The target is an allene oxide cyclase barrel-like domain-containing protein from *Mycolicibacterium phocaicum*, and the sequence used may be one domain of it. The binder is an antibody Fv made of a heavy and a light variable domain.

Target sequence: MSTTPGRPAWTSGLPGPGDQFIFSGDVFDRQGGTKLGRTAGQCTTLSGNATSGDVSCTETFILDGGQISVQTLADRAAVFSKGETVPMSIVGGSGKYSKARGDGTVQVPPEVPNQTDANFVLNVLTN

Starting design: VH: EVQLVESGGGLVRPGRSLRLSCTVSGFTFRNSFMSWVRQAPGKGLEWISFIRNAFFFGTKEYAASVKGRFTISRDDSKNIAYLQMNSLKTEDTAVYYCTRLSPLRGSSGSTQAMDVWGQGTTVTVSS VL: DIQMTQSPSSLSASVGDRVTITCRTSQDIYSYLAWYQQKPGKAPKLLIFDADNLHTGVPSRFSGSGSGTVFTLTISSLQPEDFAAYYCQQLYRKRLTFGQGTRLEIK

A model of the two together, with the target as the first chain:
């Protein structure tokens, strides 16, 4: 599953401990593909400074038939500077995804200018 | 009101340096991506550089024509973006525009566009 | 870098005409394309983003279409104030690029 979430802005803005980056956008099966739904979430800076630190991110995907929620704790530079692929957890869902669990990855592509584009791979287990 | 005001243009000899400033008001500068675009006399627009916000570690991108000679930077405490132009050549003669590169939400997903422009500052490089 | 080629490079048209400007790209940019208008002696202004979305305050006679490698800007009924240069820009790859521009003159 790949997404192209889009969002402006930020209400508070500084990337220090406690600061948030709030985002929303559409979900597509691949870049330029079929829209699967929409998404929104947040990243909160937990530690570090202008060049280092950790972020905690949560995101919920609103899909046909239900929702899937994910979270990660990651190195901010790995995600938002170096474009590395980082792991994330599927922490639950609703509707047809009510028993969702599993894992996945997220990568913010370094080659695009967009603030909010990301590629997700979600390995969803439903019983 | 949203304003971008460029300054620092002038007449300079080849091989010399010049620093342009872009003073920003009317929006939260520290959350924005900023860009420079130039236009040589009678010619089209040429993108020069952009700089991301501190959440993205202030990462920078450059056009091939200026990479290694020009440096974009920002001072979020003063709401100023800069373009340091070194080793200037006669072909660098242009009007230089500061612009805001904003995330926008379209019908097919997220994108970016240069939604605010300054009035430009003229740089003339000649013997 | 992604090459952006506009056609025509210039044209003359009469008030009330329908005008179409084409932007072709050297590779697929999906819908990551913007159009700008620049009047003589002025800074550019954003007209259209995401290929077909009008920016706030832009008259409805302007429209955009296309995806992939071919995009068009259409002015449905040309007005005297539309005399300007028009530029497309890709925002798909980090080295942003503009088309060479189209100069529109009103007869």
């Amino acid at each position: 599953m790949s997404t192209t979430p889009g969002r402006p802005a930020w209400t508070s803005g500084l990337p220090g401990p406690g600061d948030q980056f709030i985002f929303s956008g559409d979900v597509f099966d691949r870049q330029g593909g079929t829209k699967l739904g929409r998404t929104a979430g947040q990243c909160t800076t937990l530690s570090g400074n202008a060049t280092s630190g950790d972020v905690s991110c949560t995101e919920t995907f609103i899909l046909d038939g239900g929702q899937i929620s994910v979270q990660t704790l990651a190195d901010r530079a790995a995600v938002f500077s170096k474009g590395e692929t980082v792991p994330m957890s599927i922490v639950g869902g609703s509707g047809k995804y009510s028993k969702a669990r599993g894992d996945g990855t997220v990568q913010v592509p370094p080659e695009v200018p967009n603030q909010t584009d990301a590629n997700f791979v979600l390995n969803v287990l439903t019983n | 009101e949203v304003q971008l005001v460029e300054s620092g243009g002038g007449l300079v000899r080849p091989g010399r340096s010049l620093r342009l400033s872009c003073t920003v008001s009317g929006f939260t500068f520290r959350n924005s991506f900023m860009s420079w675009v130039r236009q040589a006399p009678g010619k089209g627009l040429e993108w020069i550089s952009f700089i991301r916000n501190a959440f993205f570690f202030g990462t920078k991108e450059y056009a091939a024509s200026v990479k290694g000679r020009f440096t974009i930077s920002r001072d979020d405490s003063k709401n100023i973006a800069y373009l340091q132009m070194n080793s200037l050549k006669t072909e660098d003669t242009a009007v230089y525009y500061c612009t805001r590169l904003s995330p926008l939400r379209g019908s097919s997903g997220s994108t970016q566009a240069m939604d605010v422009w300054g009035q430009g500052t003229t740089v003339t490089v000649s013997s | 870098d992604i090459q952006m080629t506009q056609s025509p490079s210039s044209l003359s048209a009469s008030v009330g005409d329908r005008v179409t400007i084409t932007c072709r790209t050297s590779q697929d940019i999906y819908s990551y394309l913007a159009w700008y208008q620049q009047k003589p002696g002025k800074a550019p202004k954003l007209l259209i983003f995401d290929a077909d979305n009008l920016h706030t305050g832009v008259p409805s006679r302007f429209s955009g279409s296309g995806s992939g490698t071919v995009f068009t800007l259409t002015i449905s009924s040309l007005q005297p104030e539309d005399f300007a240069a028009y530029y497309c820009q890709q925002l798909y790859r980090k080295r942003l690029t503009f088309g060479q521009g189209t100069r529109l003159e009103i007869k």

The starting design was modelled on a mixed surface of the target. Heavy F55, F56 and F57, in CDR-H2, lay over F21, T51, R76, A77 and F80. CDR-H3 reached D26 through R105 and the P113–N114 loop through Q112, while the light chain sat against Q31, E111 and P113. Residues are numbered sequentially along each chain, not by an antibody scheme. Every structure and every binding outcome described here was computed; none was measured. Each candidate was compared with the baseline, meaning the best design up to that point.

**Candidate 1: heavy R30→K, heavy Q112→Y, light Y92→I**

Summed up in a word, heavy R30→K, heavy Q112→Y and light Y92→I together were predicted to be worse, and the baseline stood. In the baseline, heavy R30 hydrogen-bonded to the backbone of target S12 and lay against G13 and L14. Heavy Q112 packed on P113 and N114 and hydrogen-bonded to the N114 backbone, while light Y92 only grazed the 111–113 stretch and Q31. The new side chains could not be placed reliably. One plausible reason is that tyrosine was too bulky for the place glutamine had filled, but the three swaps were not separated.

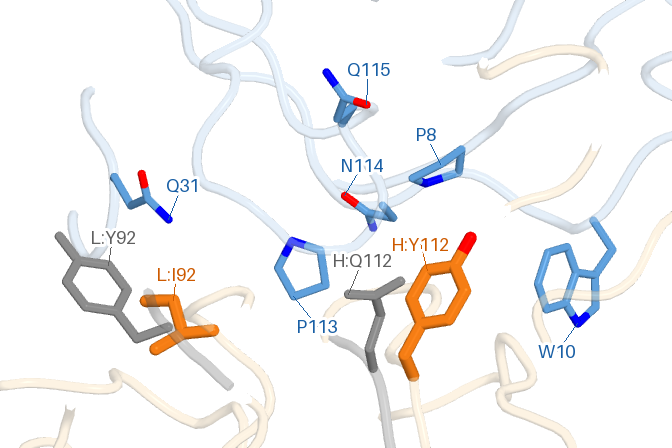
Close-up of heavy Q112→Y and light Y92→I near target Q31, P113 and N114, with the old side chains gray, the new ones orange and the target's residues blue. Here and below, any dashes link polar atoms that lie close in one sampled model; the description keeps to bonds found in a majority of the models.

**Candidate 2: heavy F56→M, heavy G109→S, light R93→N**

Scoring heavy F56→M, heavy G109→S and light R93→N suggested poorer predicted binding to the target, so none was kept. Heavy F56 had packed on target F21, F80 and Q115, light R93 had lain against E111, and heavy G109 had made only slight contact with D26 and F28. The new contacts were not modelled with confidence. The loss may reflect an aromatic ring removed from beside two phenylalanines, a positive charge removed from beside an acid, or both.

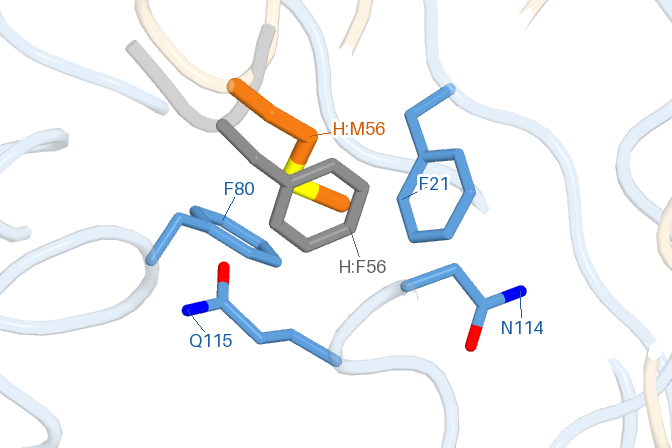
Close-up of heavy F56→M with target F21, F80, N114 and Q115.

**Candidate 3: heavy N31→T, light K94→R**

Should the binder carry heavy N31→T and light K94→R, its affinity for the target was predicted to hold steady, and the baseline was left unchanged. Heavy N31 had packed on target W10, and T31 held no lasting contact. Heavy R30 took up W10 instead, while heavy P103 and S110 lost their contacts with P5, R7 and P8. Light R94 kept both the backbone pairing and the packing that K94 had made with E111. Arginine and lysine are both positively charged, which probably explains why E111 accepted either.

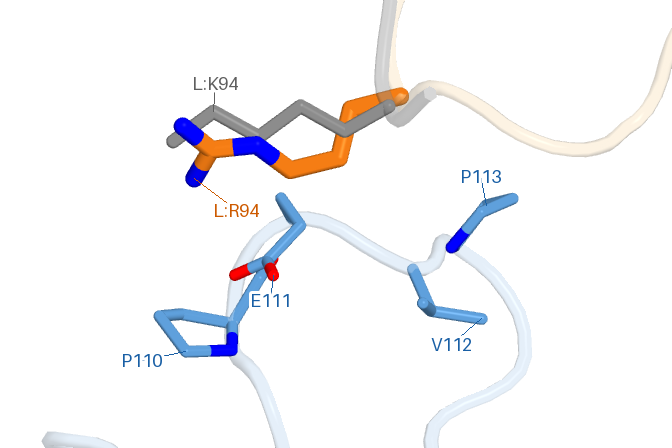
Close-up of light K94→R with target P110, E111, V112 and P113.

**Candidate 4: heavy F50→H, heavy F57→S, heavy G109→E**

With heavy F50→H, heavy F57→S and heavy G109→E, the overall complex was predicted to be more loosely bound, and the swaps were dropped. Heavy F50 had packed on target P113, and F57 had covered A50, T51, R76, A77 and S81. Heavy G109 sat close to D26. The replacements had no dependable modelled position. Serine is too small to cover what phenylalanine covered, and a glutamate near D26 would set two negative charges close together; either could have contributed.

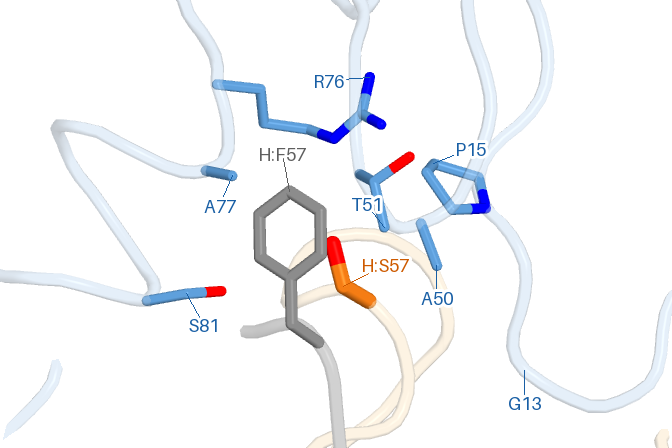
Close-up of heavy F57→S with target A50, T51, R76, A77 and S81 among the residues drawn.

**Candidate 5: heavy R52→N, heavy R105→F, heavy Q112→V**

Next to the baseline, the variant with heavy R52→N, heavy R105→F and heavy Q112→V was predicted to bind the target worse, and it was not adopted. Heavy R105 had formed a salt bridge with target D26 and packed on G25. Q112 had held P113 and N114, and R52 had skimmed V112 and P113. The variant's own contacts were uncertain. Phenylalanine cannot pair with the charge on D26, which is a likely part of the loss, though the other two swaps may have added to it.

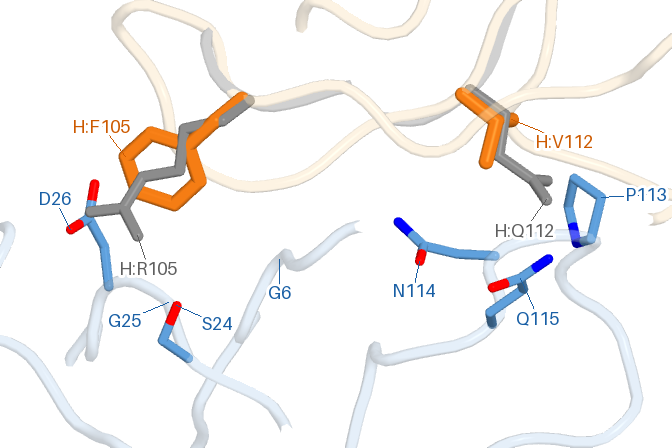
Close-up of heavy Q112→V and heavy R105→F, the variant laid onto the earlier design's pose, with target G25, D26, P113 and N114 among the residues drawn.

**Candidate 6: heavy F57→L, light L91→F**

Carrying heavy F57→L and light L91→F, the binder was predicted to attach to the target much more firmly, and both swaps entered the baseline. Heavy L57 still packed on target T51, R76 and A77 but gave up A50 and S81. Light F91 now packed on P113 and N114, where L91 had only brushed P113. Heavy F55 also gained C43, while heavy P103 and S110 lost R7, P8 and P5. Leucine kept the site nonpolar, but the contacts do not show why the gain was so large or which swap supplied it.

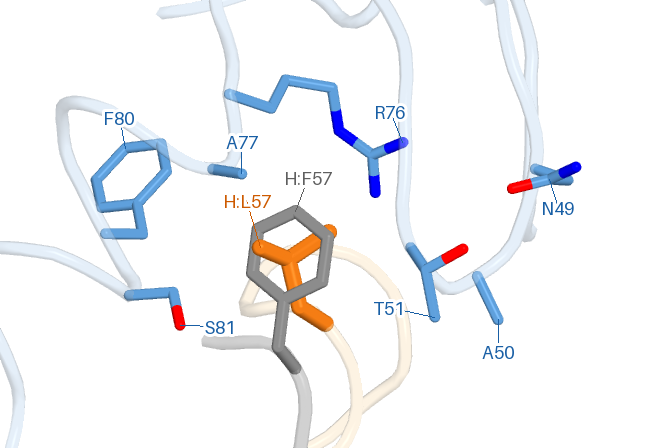
Close-up of heavy F57→L with target T51, R76, A77, F80 and S81 among the residues drawn.

**Candidate 7: light Y32→R, light N53→T**

Light Y32→R and light N53→T together could be summed up as neutral in predicted binding, and neither was carried forward. Light Y32 had hydrogen-bonded to target D117, and R32 replaced that bond with a salt bridge. Light residue 53 held no lasting contact before or after. Elsewhere, heavy Q112 gained packing on N114 as light F91 lost it. The new charge pair suited D117 on paper, yet it brought no predicted net gain.

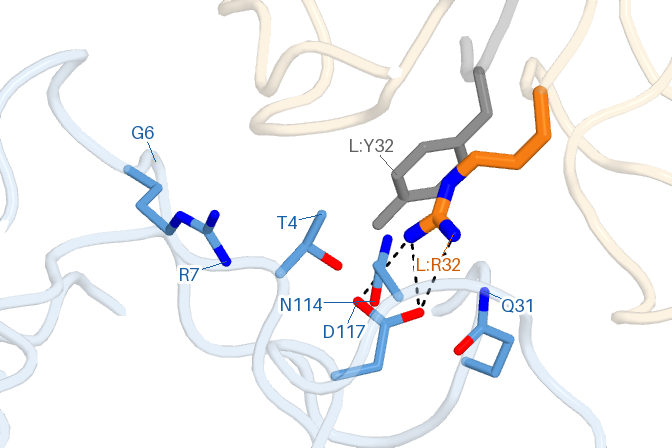
Close-up of light Y32→R with target Q31, N114 and D117 among the residues drawn.

**Candidate 8: heavy S110→G, light F91→L**

Scoring heavy S110→G and light F91→L suggested better predicted binding to the target, and both became part of the baseline, returning light 91 to its starting leucine. Heavy S110 had only grazed target S24, whereas the backbone of G110 hydrogen-bonded to N114. Light L91 fell back to a slight touch on P113, giving up F91's packing. Heavy Q112 regained both its hydrogen bond to the N114 backbone and its packing there. Glycine, having no side chain, may have let the loop settle closer to N114, though the two swaps came together.

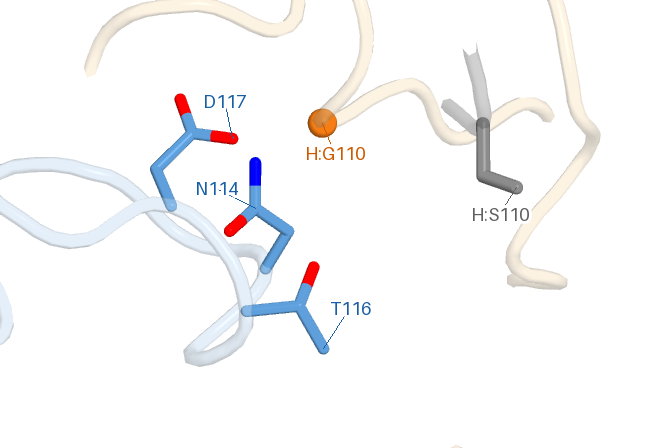
Close-up of heavy S110→G, the old binder laid onto the new pose, with target N114, T116 and D117.

**Candidate 9: heavy S32→H, heavy F33→Y, light L91→F**

Should the binder carry heavy S32→H, heavy F33→Y and light L91→F, its affinity for the target was predicted to fall, so the baseline was retained. Heavy Y33 hydrogen-bonded to the backbone of target Q115, where F33 had only skimmed P113 and N114, and light F91 again packed on P113. Heavy residue 32 had no lasting contact in either version. However, the backbone hydrogen bond from heavy A54 to R76 disappeared, and heavy Q112 lost its packing on N114. The contacts do not settle which swap was harmful.

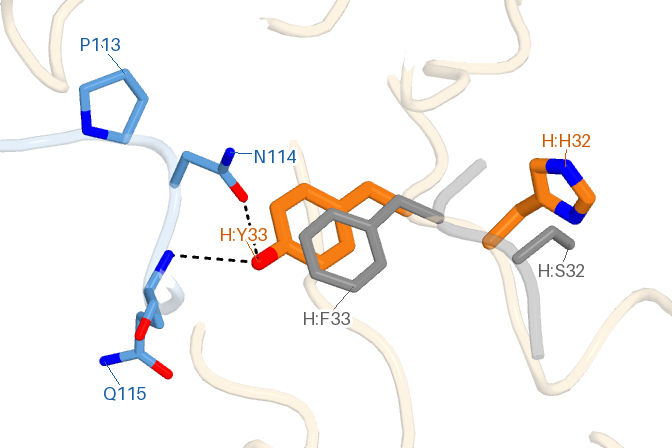
Close-up of heavy F33→Y and heavy S32→H with target P113, N114 and Q115.

**Candidate 10: heavy R105→Y, heavy S108→T, light Y32→W**

With heavy R105→Y, heavy S108→T and light Y32→W, the overall complex was predicted to be much more loosely bound, and all three were rejected. Heavy R105 had hydrogen-bonded to target S24 in this baseline; Y105 turned instead to P8 and the backbone of A9. Light W32 lost the hydrogen bond and packing that Y32 had made with D117. Heavy residue 108 merely grazed F28 either way. Both tyrosine at 105 and tryptophan at 32 gave up polar contacts, a reasonable but unseparated explanation.

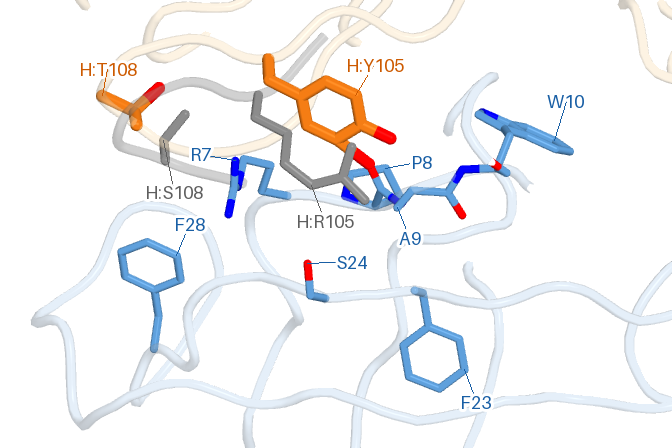
Close-up of heavy R105→Y and heavy S108→T with target P8, A9, S24 and F28 among the residues drawn.

**Candidate 11: heavy P103→F, heavy Q112→R, light R93→G**

Next to the baseline, the variant with heavy P103→F, heavy Q112→R and light R93→G was predicted to bind the target far worse, and the baseline stayed as it was. Heavy Q112 had held target N114, light R93 had packed on E111, and heavy P103 had no lasting contact. The replacements could not be placed with confidence. Glycine removes both the bulk and the charge facing E111, which may have mattered, but the swaps were tried only as a group.

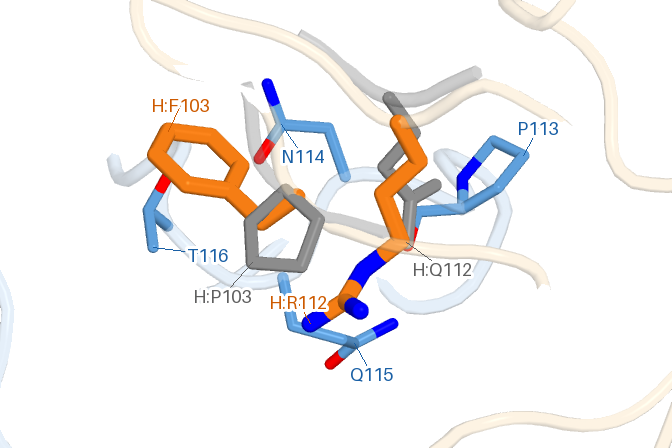
Close-up of heavy Q112→R and heavy P103→F with target P113, N114, Q115 and T116.

**Candidate 12: heavy F55→W, heavy T59→N, heavy S108→T**

Carrying heavy F55→W, heavy T59→N and heavy S108→T, the binder was predicted to attach to the target less firmly, and the baseline was unchanged. Heavy W55 kept F55's contacts with target D19, Q20, F21, C43, F80 and R76, and added P15 and V55. Heavy N59 hydrogen-bonded to S81, which T59 had barely met. Heavy T108 again only grazed F28. More contacts came with a poorer prediction, and the contacts do not explain why.

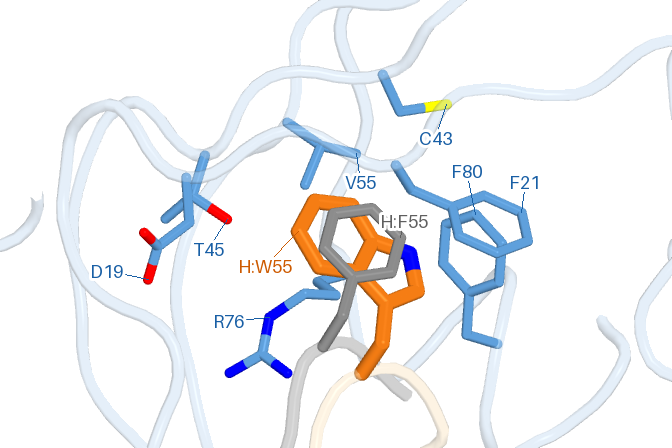
Close-up of heavy F55→W with target F21, C43, V55, R76 and F80 among the residues drawn.

**Candidate 13: heavy F33→Y, heavy N53→I, heavy Q112→L**

Heavy F33→Y, heavy N53→I and heavy Q112→L could be summed up together as better in predicted binding, and all three joined the baseline. Heavy Y33 hydrogen-bonded to target N114 and to the backbone of Q115. Heavy I53 packed on F21, where N53 had no lasting contact. Heavy L112 gave up the hydrogen bond to the N114 backbone but packed on both P113 and N114. The two new aliphatic side chains suit nonpolar F21 and P113, a likely reason for the gain, though no single swap can be credited.

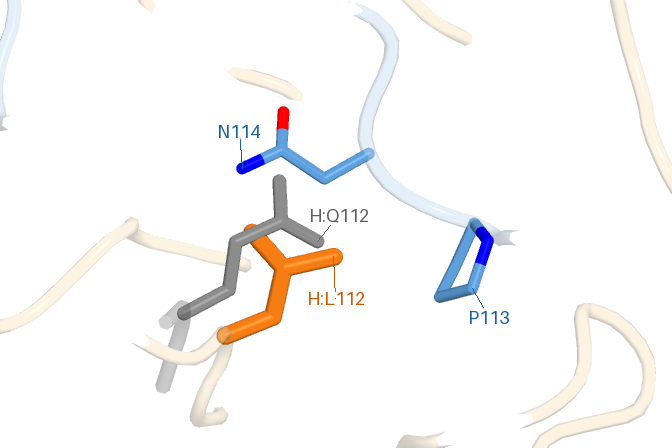
Close-up of heavy Q112→L with target P113 and N114.

**Candidate 14: heavy L57→E, light Y92→F**

Scoring heavy L57→E and light Y92→F suggested far poorer predicted binding to the target, and neither was kept. Heavy E57 formed a salt bridge with target R76 and a hydrogen bond to S81, but lost L57's packing on A77 and F80. Light F92 kept the same slight contacts as Y92. A charged side chain probably fits poorly beside A77 and F80, even with R76 nearby.

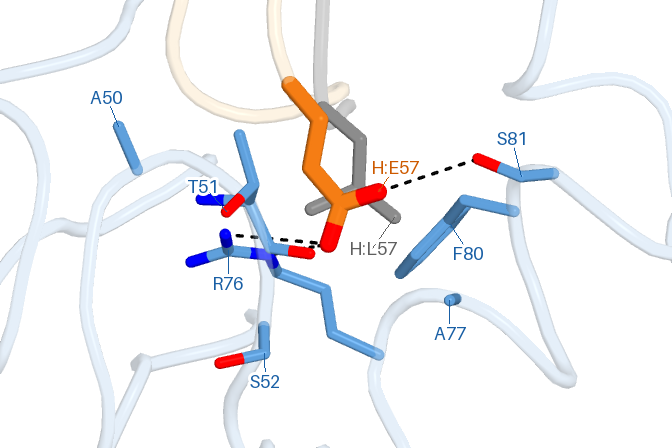
Close-up of heavy L57→E with target T51, R76, A77, F80 and S81 among the residues drawn.

**Final design**

The best design was the baseline set by candidate 13. It differs from the start by heavy F33→Y, N53→I, F57→L, S110→G and Q112→L, with the light chain unchanged. It was predicted to bind far better than the starting design, with a confidently modelled interface.

Final design: VH: EVQLVESGGGLVRPGRSLRLSCTVSGFTFRNSYMSWVRQAPGKGLEWISFIRIAFFLGTKEYAASVKGRFTISRDDSKNIAYLQMNSLKTEDTAVYYCTRLSPLRGSSGGTLAMDVWGQGTTVTVSS VL: DIQMTQSPSSLSASVGDRVTITCRTSQDIYSYLAWYQQKPGKAPKLLIFDADNLHTGVPSRFSGSGSGTVFTLTISSLQPEDFAAYYCQQLYRKRLTFGQGTRLEIK

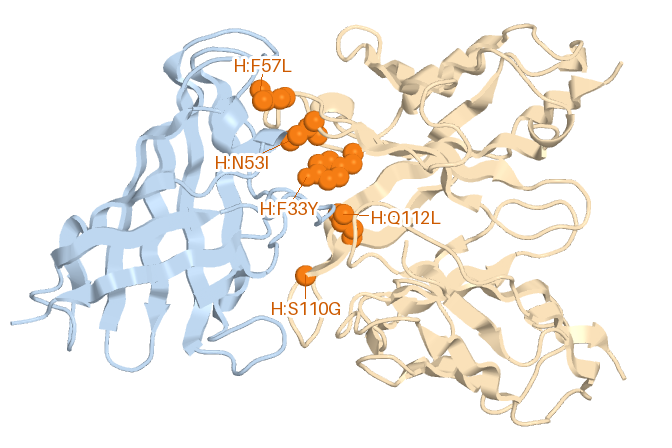
The whole final complex, with the target pale blue, the binder pale orange and the side chains that differ from the start shown as orange spheres.

**What this target wants from a binder**

The predictions favor a nonpolar CDR-H2 over target F21, A77 and F80. Heavy F55 and F56 are best left as phenylalanine, since the groups containing W55 or M56 fared worse. At heavy 57, leucine is favored; serine and glutamate both appeared in losing groups. Isoleucine at heavy 53 adds contact with F21.

Around P113 and N114, leucine at heavy 112 came with a gain, while tyrosine, valine and arginine came with losses, always alongside other swaps. Glycine at heavy 110 and tyrosine at heavy 33 are also favored, although Y33 appeared in one losing group before it appeared in a winning one.

Positive charge is favored opposite the target's acids: heavy R105 facing D26, and light R93 and K94 facing E111. At light 94, arginine served about as well as lysine. Light 91 remains unsettled, because phenylalanine there appeared in both a winning and a losing group. The predictions advise against removing these arginines or placing an acid at heavy 57, and they caution that extra contacts alone do not ensure a better design.